Point mutations in a nanobody directed at a CRISPR-associated protein

The starting design was a 118-residue nanobody modelled against a CRISPR-associated protein, with CDR2 lying along a stretch leading from a target helix into a loop.

Target sequence: MNRMILIFSHILTDIQIQDAKANLGVDEFIYLPKDLQEKWSLIPPDEKDITSITGEIKEWLEEVATRKDYILVQGDYGATYALVNFCRSRGFKAIYSTTSRRAREVKGEDGKIEITRVFEHVRYRDYY

Starting nanobody: QVQLVESGGGLVQAGGSLRLSCAASRSIFRKYNIGWYRQAPGKQRELVADISVGGRTVYADSVKGRFTIARDNAKNTAYLQMNSLKPEDTAVYYCNAPNEQNPGDPLWGQGTQVTVSS

This is the structural model for those sequences.
């Protein structure tokens, strides 16, 4: 019966969706509008001041977020810091997806087993 | 300075209706979510409803379909329409908003008593 609002650069994986449903009671996922999603995903690394971008996302959150919602915030370090502080100031529940680094066996076309490294979701954790 | 004032509580029979009001001073209302919480004797304070600046609403499962939160930005007032009231709805009802001067420490009104008789 809860929503998760996604300030997030990627589409959620199946594991992330199932954990949100099972452990947070989430049944609705709200992505950023397309224009804001692009801005969140492509924070310019050569820009000194990103407050216009973070300001637009904060304004959107003011319009749509309630204090019962979970807000997943992950992306550029500076933008994430700004959005988490904003959520804190407004009583919004900011969270992130934790990951662990896993070795994964993949069978190649030649039948050989190869080891790759992947990051897999573990849980949602509150920002404090 | 008082920034949130509740009104509209009272005694009502089960199945009845009440409308609570939360008046906010100045323009704080237009900047923040307004929420309604309630506290029954011996219970912890619980969220009843929250409304965003843009009008998005959420309700506790126990009141969903019976209660409606609304905001009138011109009057800086939020309303909680409570229909099909049950004795279990008996509580002190508080409105609140984020505190601009102390973010993360919300402002609370003084509360208004709602009593639902069987």
């Amino acid at each position: 019966m809860n929503r998760m609002i996604l300030i997030f650069s990627h589409i959620l994986t199946d594991i992330q969706i199932q954990d949100a449903k099972a452990n947070l009671g989430v049944d609705e996922f709200i992505y950023l509008p397309k224009d804001l999603q692009e801005k969140w995903s492509l924070i310019p690394p050569d820009e000194k001041d990103i407050t216009s971008i973070t300001g637009e996302i904060k304004e959107w959150l003011e319009e749509v977020a309630t204090r019962k919602d979970y807000i997943l915030v992950q992306g550029d370090y500076g933008a994430t810091y700004a959005l988490v502080n904003f959520c804190r100031s407004r009583g919004f529940k900011a969270i992130y997806s934790t990951t662990s680094r896993r070795a994964r066996e993949v069978k190649g076309e030649d039948g050989k087993i190869e080891i790759t490294r992947v990051f897999e979701h573990v849980r949602y954790r509150d920002y404090y | 300075q008082v920034q949130l004032v509740e009104s509209g509580g009272g005694l009502v029979q089960a199945g009845g209706s009440l409308r609570l009001s939360c008046a906010a001073s100045r323009s704080i209302f237009r900047k923040y979510n307004i929420g309604w919480y309630r506290q029954a004797p011996g219970k912890q304070r619980e969220l009843v409803a929250d409304i965003s600046v843009g009008g998005r609403t959420v309700y506790a499962d126990s009141v969903k379909g019976r209660f409606t939160i609304a905001r009138d930005n011109a009057k800086n007032t939020a309303y909680l329409q409570m229909n099909s009231l049950k004795p279990e709805d008996t509580a002190v009802y508080y409105c609140n908003a984020p505190n601009e001067q102390n973010p993360g420490d919300p402002l609370w009104g003084q509360g208004t008593q709602v009593t639902v008789s069987s």

Numbering is sequential along each chain, rather than by an antibody scheme. Binder residues Ser52 and Val53 hydrogen-bonded to the target backbone, and Asp50 formed a salt bridge with target Arg67. CDR1 and CDR3 met the target around Arg90.

All structures, and all judgements of whether binding rose, fell or held, were computed rather than measured. Each design mutated the parent sequence, meaning the best binder up to that point.

1. Introducing Asn33Ser, Ser52Asp and Arg56Glu sharply lowered predicted affinity. In the parent, Asn33 (CDR1) and Ser52 had hydrogen-bonded to the backbone of target Ala65 and Glu63, respectively, while Arg56 (CDR2) lay against target Val64. The variant could not be placed reliably. Two new carboxylates near an acidic helix may have been unfavorable, but no mutation was isolated.

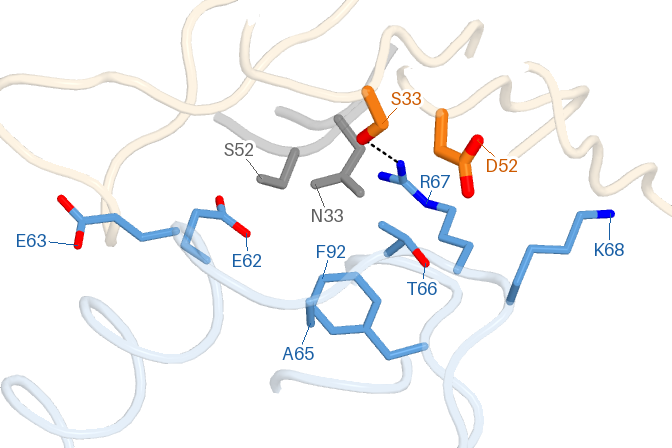
Asn33Ser and Ser52Asp near target Glu63, Ala65 and Phe92, with old side chains gray, new ones orange and target residues blue. Throughout, dashed lines are the polar contacts of just the one model drawn; the discussion ignores those that don't recur across predictions.

2. With Gly35Tyr, Gly54Asn and Tyr59Glu included, the binder was expected to fall far short of the parent sequence. Gly35 (CDR1) had grazed target Arg67; in CDR2, Gly54 had grazed target Glu62 and Glu63, and Tyr59 target Lys68. No dependable complex emerged, possibly because side chains replacing the glycines crowded the interface.

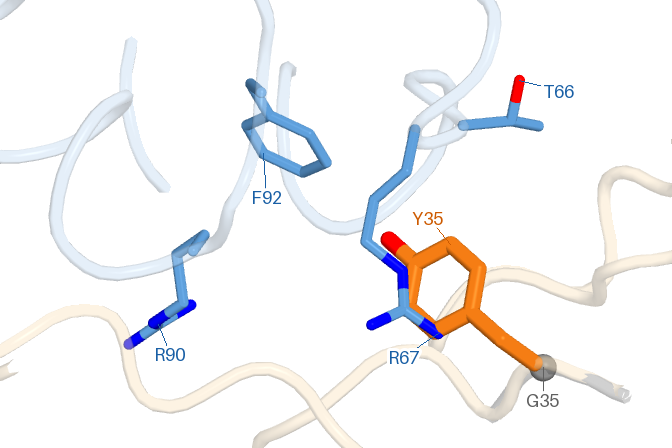
Gly35Tyr laid onto the parent's pose, near target Thr66, Arg67 and Phe92.

3. Bearing Gly54Asn alone, the binder was predicted to bind much less strongly. Its position on the target became uncertain, so this mutation could by itself account for the previous result. Glycine beside the target helix may permit a close approach or backbone turn that asparagine cannot.

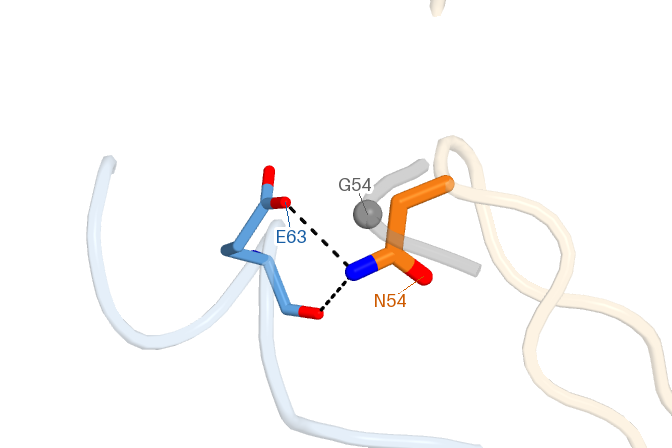
Gly54Asn beside target Glu63.

4. In the Pro98Gln and Pro103Gln variant, modelled recognition was far poorer than in the parent sequence. These CDR3 prolines had rested against target Arg90 and Ser89, respectively. The glutamines gave no settled binding mode, perhaps because the loop lost rigidity.

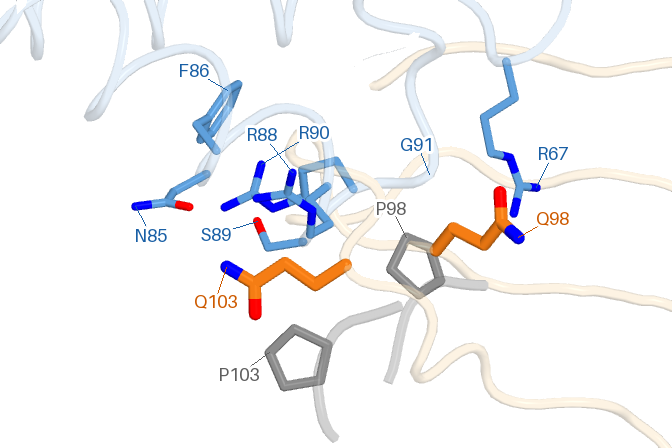
Pro98Gln and Pro103Gln laid onto the parent's pose, near target Ser89 and Arg90.

5. Asp50Gln made for a much worse predicted binder. Asp50, in CDR2, had contacted target Thr66 and held target Arg67 through both a salt bridge and a hydrogen bond to its backbone. Neutral glutamine cannot supply that charge pairing, which probably explains why no reliable complex was found.

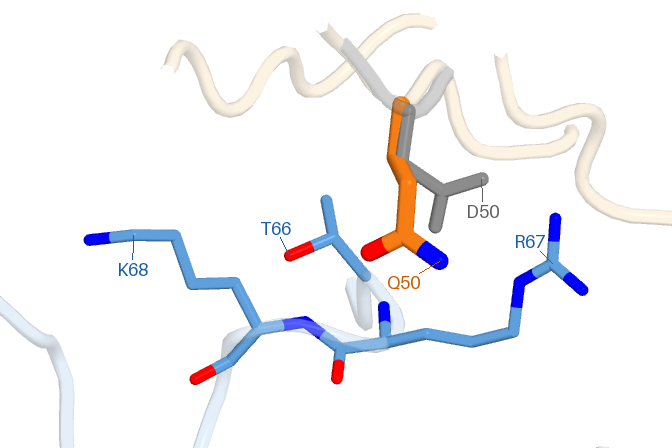
Asp50Gln laid onto the parent's pose, near target Thr66, Arg67 and Lys68.

6. Our model estimated that Pro98Val greatly diminished binding. Pro98 had lain against target Arg90, whereas the valine variant could not be positioned with confidence. Since valine is similarly small and nonpolar, the proline ring's shape or backbone restraint probably mattered.

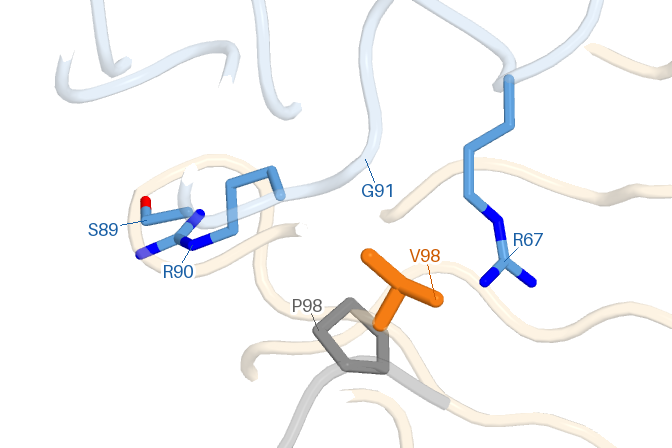
Pro98Val laid onto the parent's pose, near target Ser89 and Arg90.

7. Introducing Arg56His and Tyr59Arg into CDR2 raised predicted affinity. Histidine kept the contact with target Val64 while removing a positive charge close to target Arg3. Arg59, like the tyrosine, only brushed target Lys68. Relief of repulsion was a plausible cause, although the mutations were not separated. Both were carried forward.

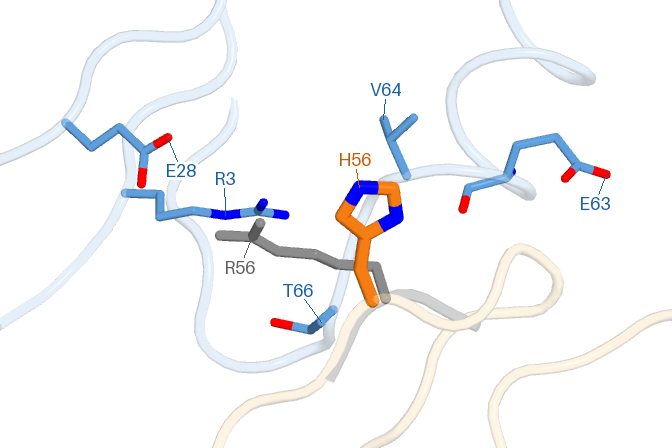
Arg56His near target Arg3, Val64 and Thr66.

8. With Gly54Asp and Ala97Gly included, the binder was expected to underperform the new parent by a wide margin. Gly54 had skirted target Glu62 and Glu63, and Ala97 (CDR3) had lightly touched target Arg67. No dependable complex emerged. Aspartate probably added charge repulsion to the cost of replacing Gly54, while the effect of Ala97Gly remained unknown.

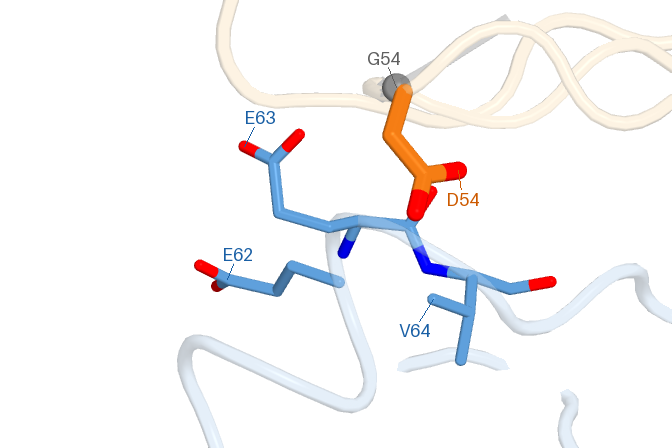
Gly54Asp laid onto the parent's pose, near target Glu62, Glu63 and Val64.

9. Bearing Ser52Val, the binder was predicted to bind far less strongly. Serine had hydrogen-bonded to the backbone of target Glu63, and the variant had no well-defined placement. Valine both lacks the hydroxyl and adds a branch, either of which could have disturbed this close contact.

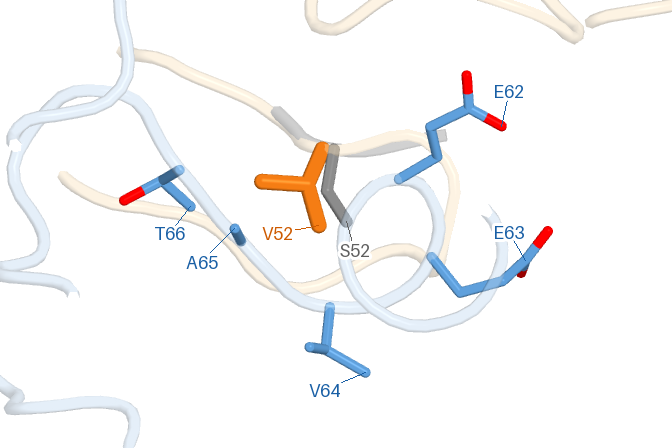
Ser52Val laid onto the parent's pose, near target Glu63, Val64 and Ala65.

10. In the Asn33Gly variant, computed recognition was poorer than in the parent sequence. The hydrogen bond to the backbone of target Ala65 disappeared, and glycine only grazed target Arg67. Binder Ser52 gained contact with target Val64, apparently too little to compensate in this background.

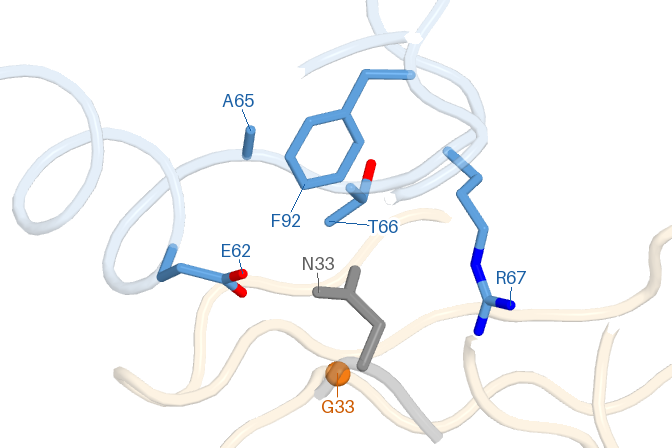
Asn33Gly near target Ala65, Arg67 and Phe92.

11. Ser52Thr made for a much worse predicted binder. Threonine retained a hydroxyl that could in principle reach the backbone of target Glu63, yet no reliable complex formed. Together with the valine result, this suggested that the site had little room for a branched side chain.

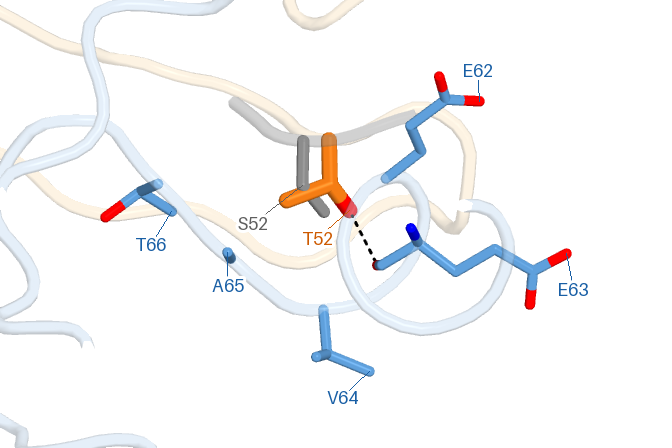
Ser52Thr laid onto the parent's pose, near target Glu63, Val64 and Ala65.

12. Our model estimated that Val58Ala boosted binding. Alanine at this CDR2 position lay against target Thr66 and Lys68 just as valine had, while binder Pro103 lost contact with target Ser89. These contacts did not explain the gain, though a smaller residue may have let CDR2 sit closer. The mutation joined the parent sequence.

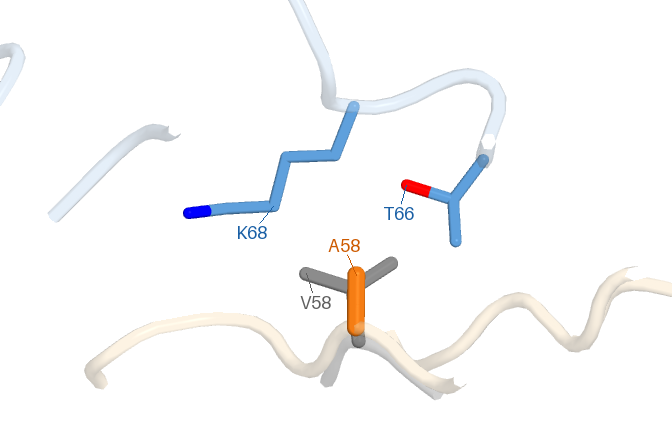
Val58Ala beside target Thr66 and Lys68.

13. Introducing Pro103Gly left predicted affinity about the same, and the parent was retained. Pro103 had by now shifted onto target Arg88, whereas glycine made no persistent contact. This part of CDR3 therefore appeared to contribute little.

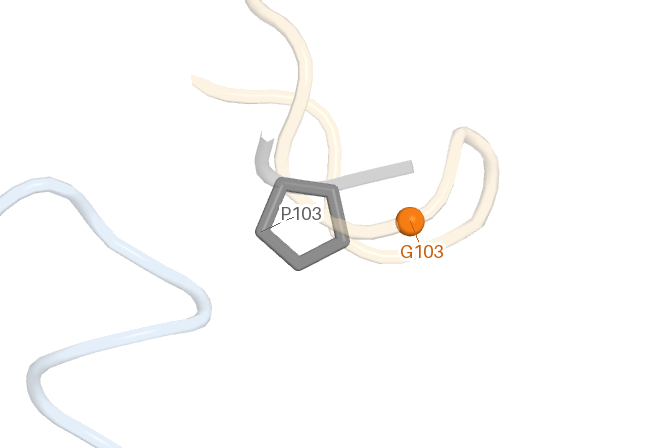
Pro103Gly, with the old binder laid onto the new pose and no target residue close enough to draw.

14. With Ser52Asp and Gly54Asn included, the binder was expected to trail the parent sequence badly. In this parent, both residues hydrogen-bonded to the backbone of target Glu63, Gly54 through its own backbone, and Ser52 also touched target Val64. The variant could not be placed reliably, consistent with a tight fit at both positions.

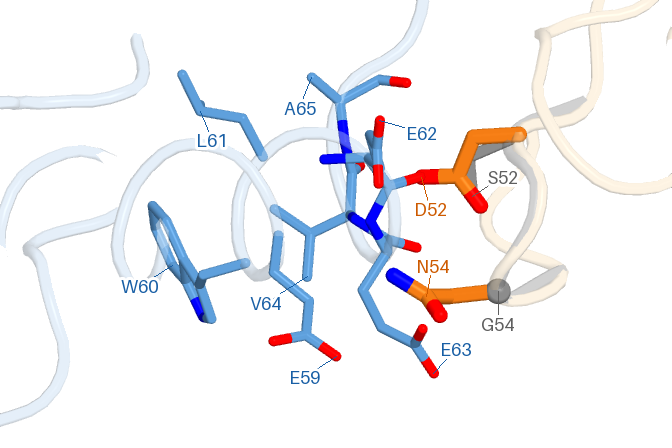
Ser52Asp and Gly54Asn laid onto the parent's pose, near target Glu62, Glu63 and Val64.

15. Bearing Gly54Asn and Ala58Glu, the binder was predicted to bind much less strongly. Gly54 had bonded to the backbone of target Glu63, and Ala58 had rested on target Thr66 and Lys68. Glutamate might have paired with that lysine, but no settled binding mode appeared. Because Gly54Asn was already damaging alone, the glutamate could not be judged.

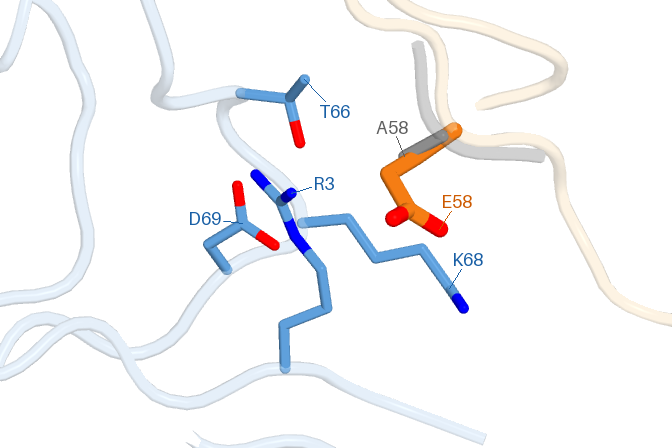
Ala58Glu near target Thr66, Lys68 and Asp69.

16. In the Asn33Gly, Gly35Pro and Val53Arg variant, modelled recognition improved over the parent sequence. Arg53 kept valine's backbone hydrogen bond with target Glu62 and packed against that residue. It also added salt bridges to target Glu59 and Glu63 and a hydrogen bond to the Glu59 backbone. Pro35 pressed against target Arg67, which glycine had only grazed, while Gly33 gave up contacts with target Ala65 and Phe92.

Elsewhere, binder Tyr32 met target Glu62, binder Leu47 met target Arg67, and binder Asp61 paired with target Lys68. Binder Lys31 left the like-charged target Arg90, and binder Asp50 lost its packing on target Arg67 but kept the salt bridge. Charge pairing with the acidic helix plausibly helped, but no mutation could be credited individually. All three were carried forward, including Asn33Gly, which had been unfavorable alone.

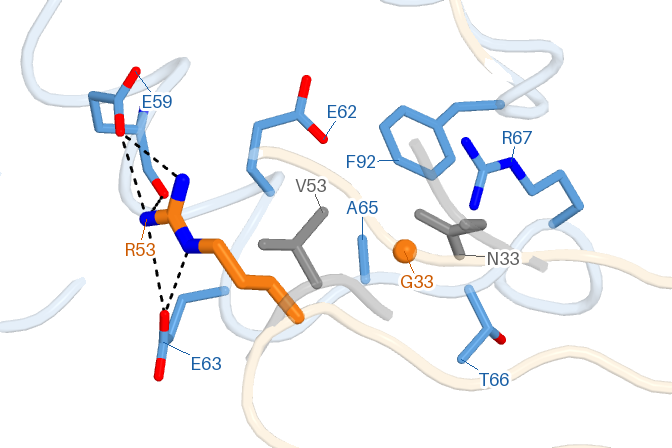
Val53Arg and Asn33Gly near target Glu59, Glu62, Glu63 and Ala65.

17. Together, Tyr32Lys, Ser52Ile and Arg53Asn made for a far worse predicted binder. In CDR1, Lys32 traded tyrosine's contact with target Glu62 for a position near the like-charged target Arg90. Ile52 touched target Val64 and Thr66 but lost the hydrogen bond to target Glu63, as did binder Gly54. Asn53 kept none of arginine's contacts. The polar network along the helix was thus dismantled, probably through several contributions.

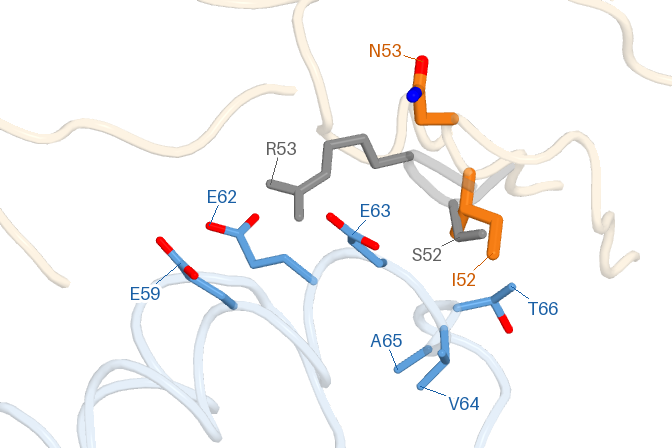
Ser52Ile and Arg53Asn near target Glu59, Glu62, Glu63 and Val64.

18. Our model estimated that Tyr32Arg, Asp50Leu and Ser52Gly greatly diminished binding. They replaced the ring resting on target Glu62, the carboxylate paired with target Arg67 and the hydroxyl bonded to target Glu63. No dependable complex emerged. Loss of Asp50 may have sufficed, given the earlier glutamine result.

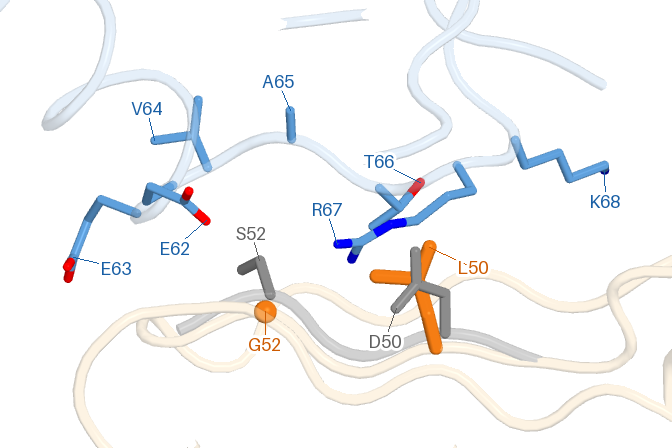
Asp50Leu and Ser52Gly laid onto the parent's pose, near target Glu63, Thr66 and Arg67.

Design 16 was the best overall, with a confidently modelled interface and predicted binding far above the start. It carried Asn33Gly, Gly35Pro, Val53Arg, Arg56His, Val58Ala and Tyr59Arg.

Final nanobody: QVQLVESGGGLVQAGGSLRLSCAASRSIFRKYGIPWYRQAPGKQRELVADISRGGHTARADSVKGRFTIARDNAKNTAYLQMNSLKPEDTAVYYCNAPNEQNPGDPLWGQGTQVTVSS

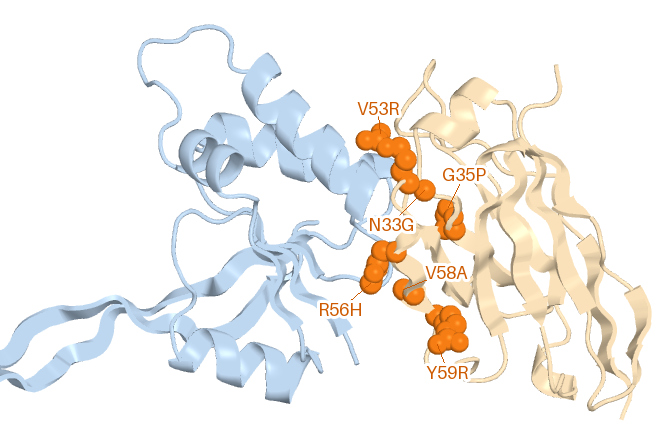
The final complex, with the target pale blue, the binder pale orange and side chains that differ from the start as orange spheres.

The predictions favored a CDR2 fitted closely along target Glu59 to Lys68. Its core was an acidic Asp50 for target Arg67, with a small, unbranched Ser52 and a side-chain-free Gly54 bonding to the backbone of target Glu63. Alanine was preferred to valine at binder position 58, and proline was needed at 98 against target Arg90, whereas Pro103 appeared dispensable.

Supported only in combination were a long, positive Arg53 for target Glu59 and Glu63, a compact Pro35 against target Arg67, and His56, which in the final model hydrogen-bonded to target Arg3. The predictions argued against neutralizing Asp50, enlarging Ser52 or Gly54 and replacing Pro98, and more tentatively against placing positive charges beside target Arg3 or Arg90.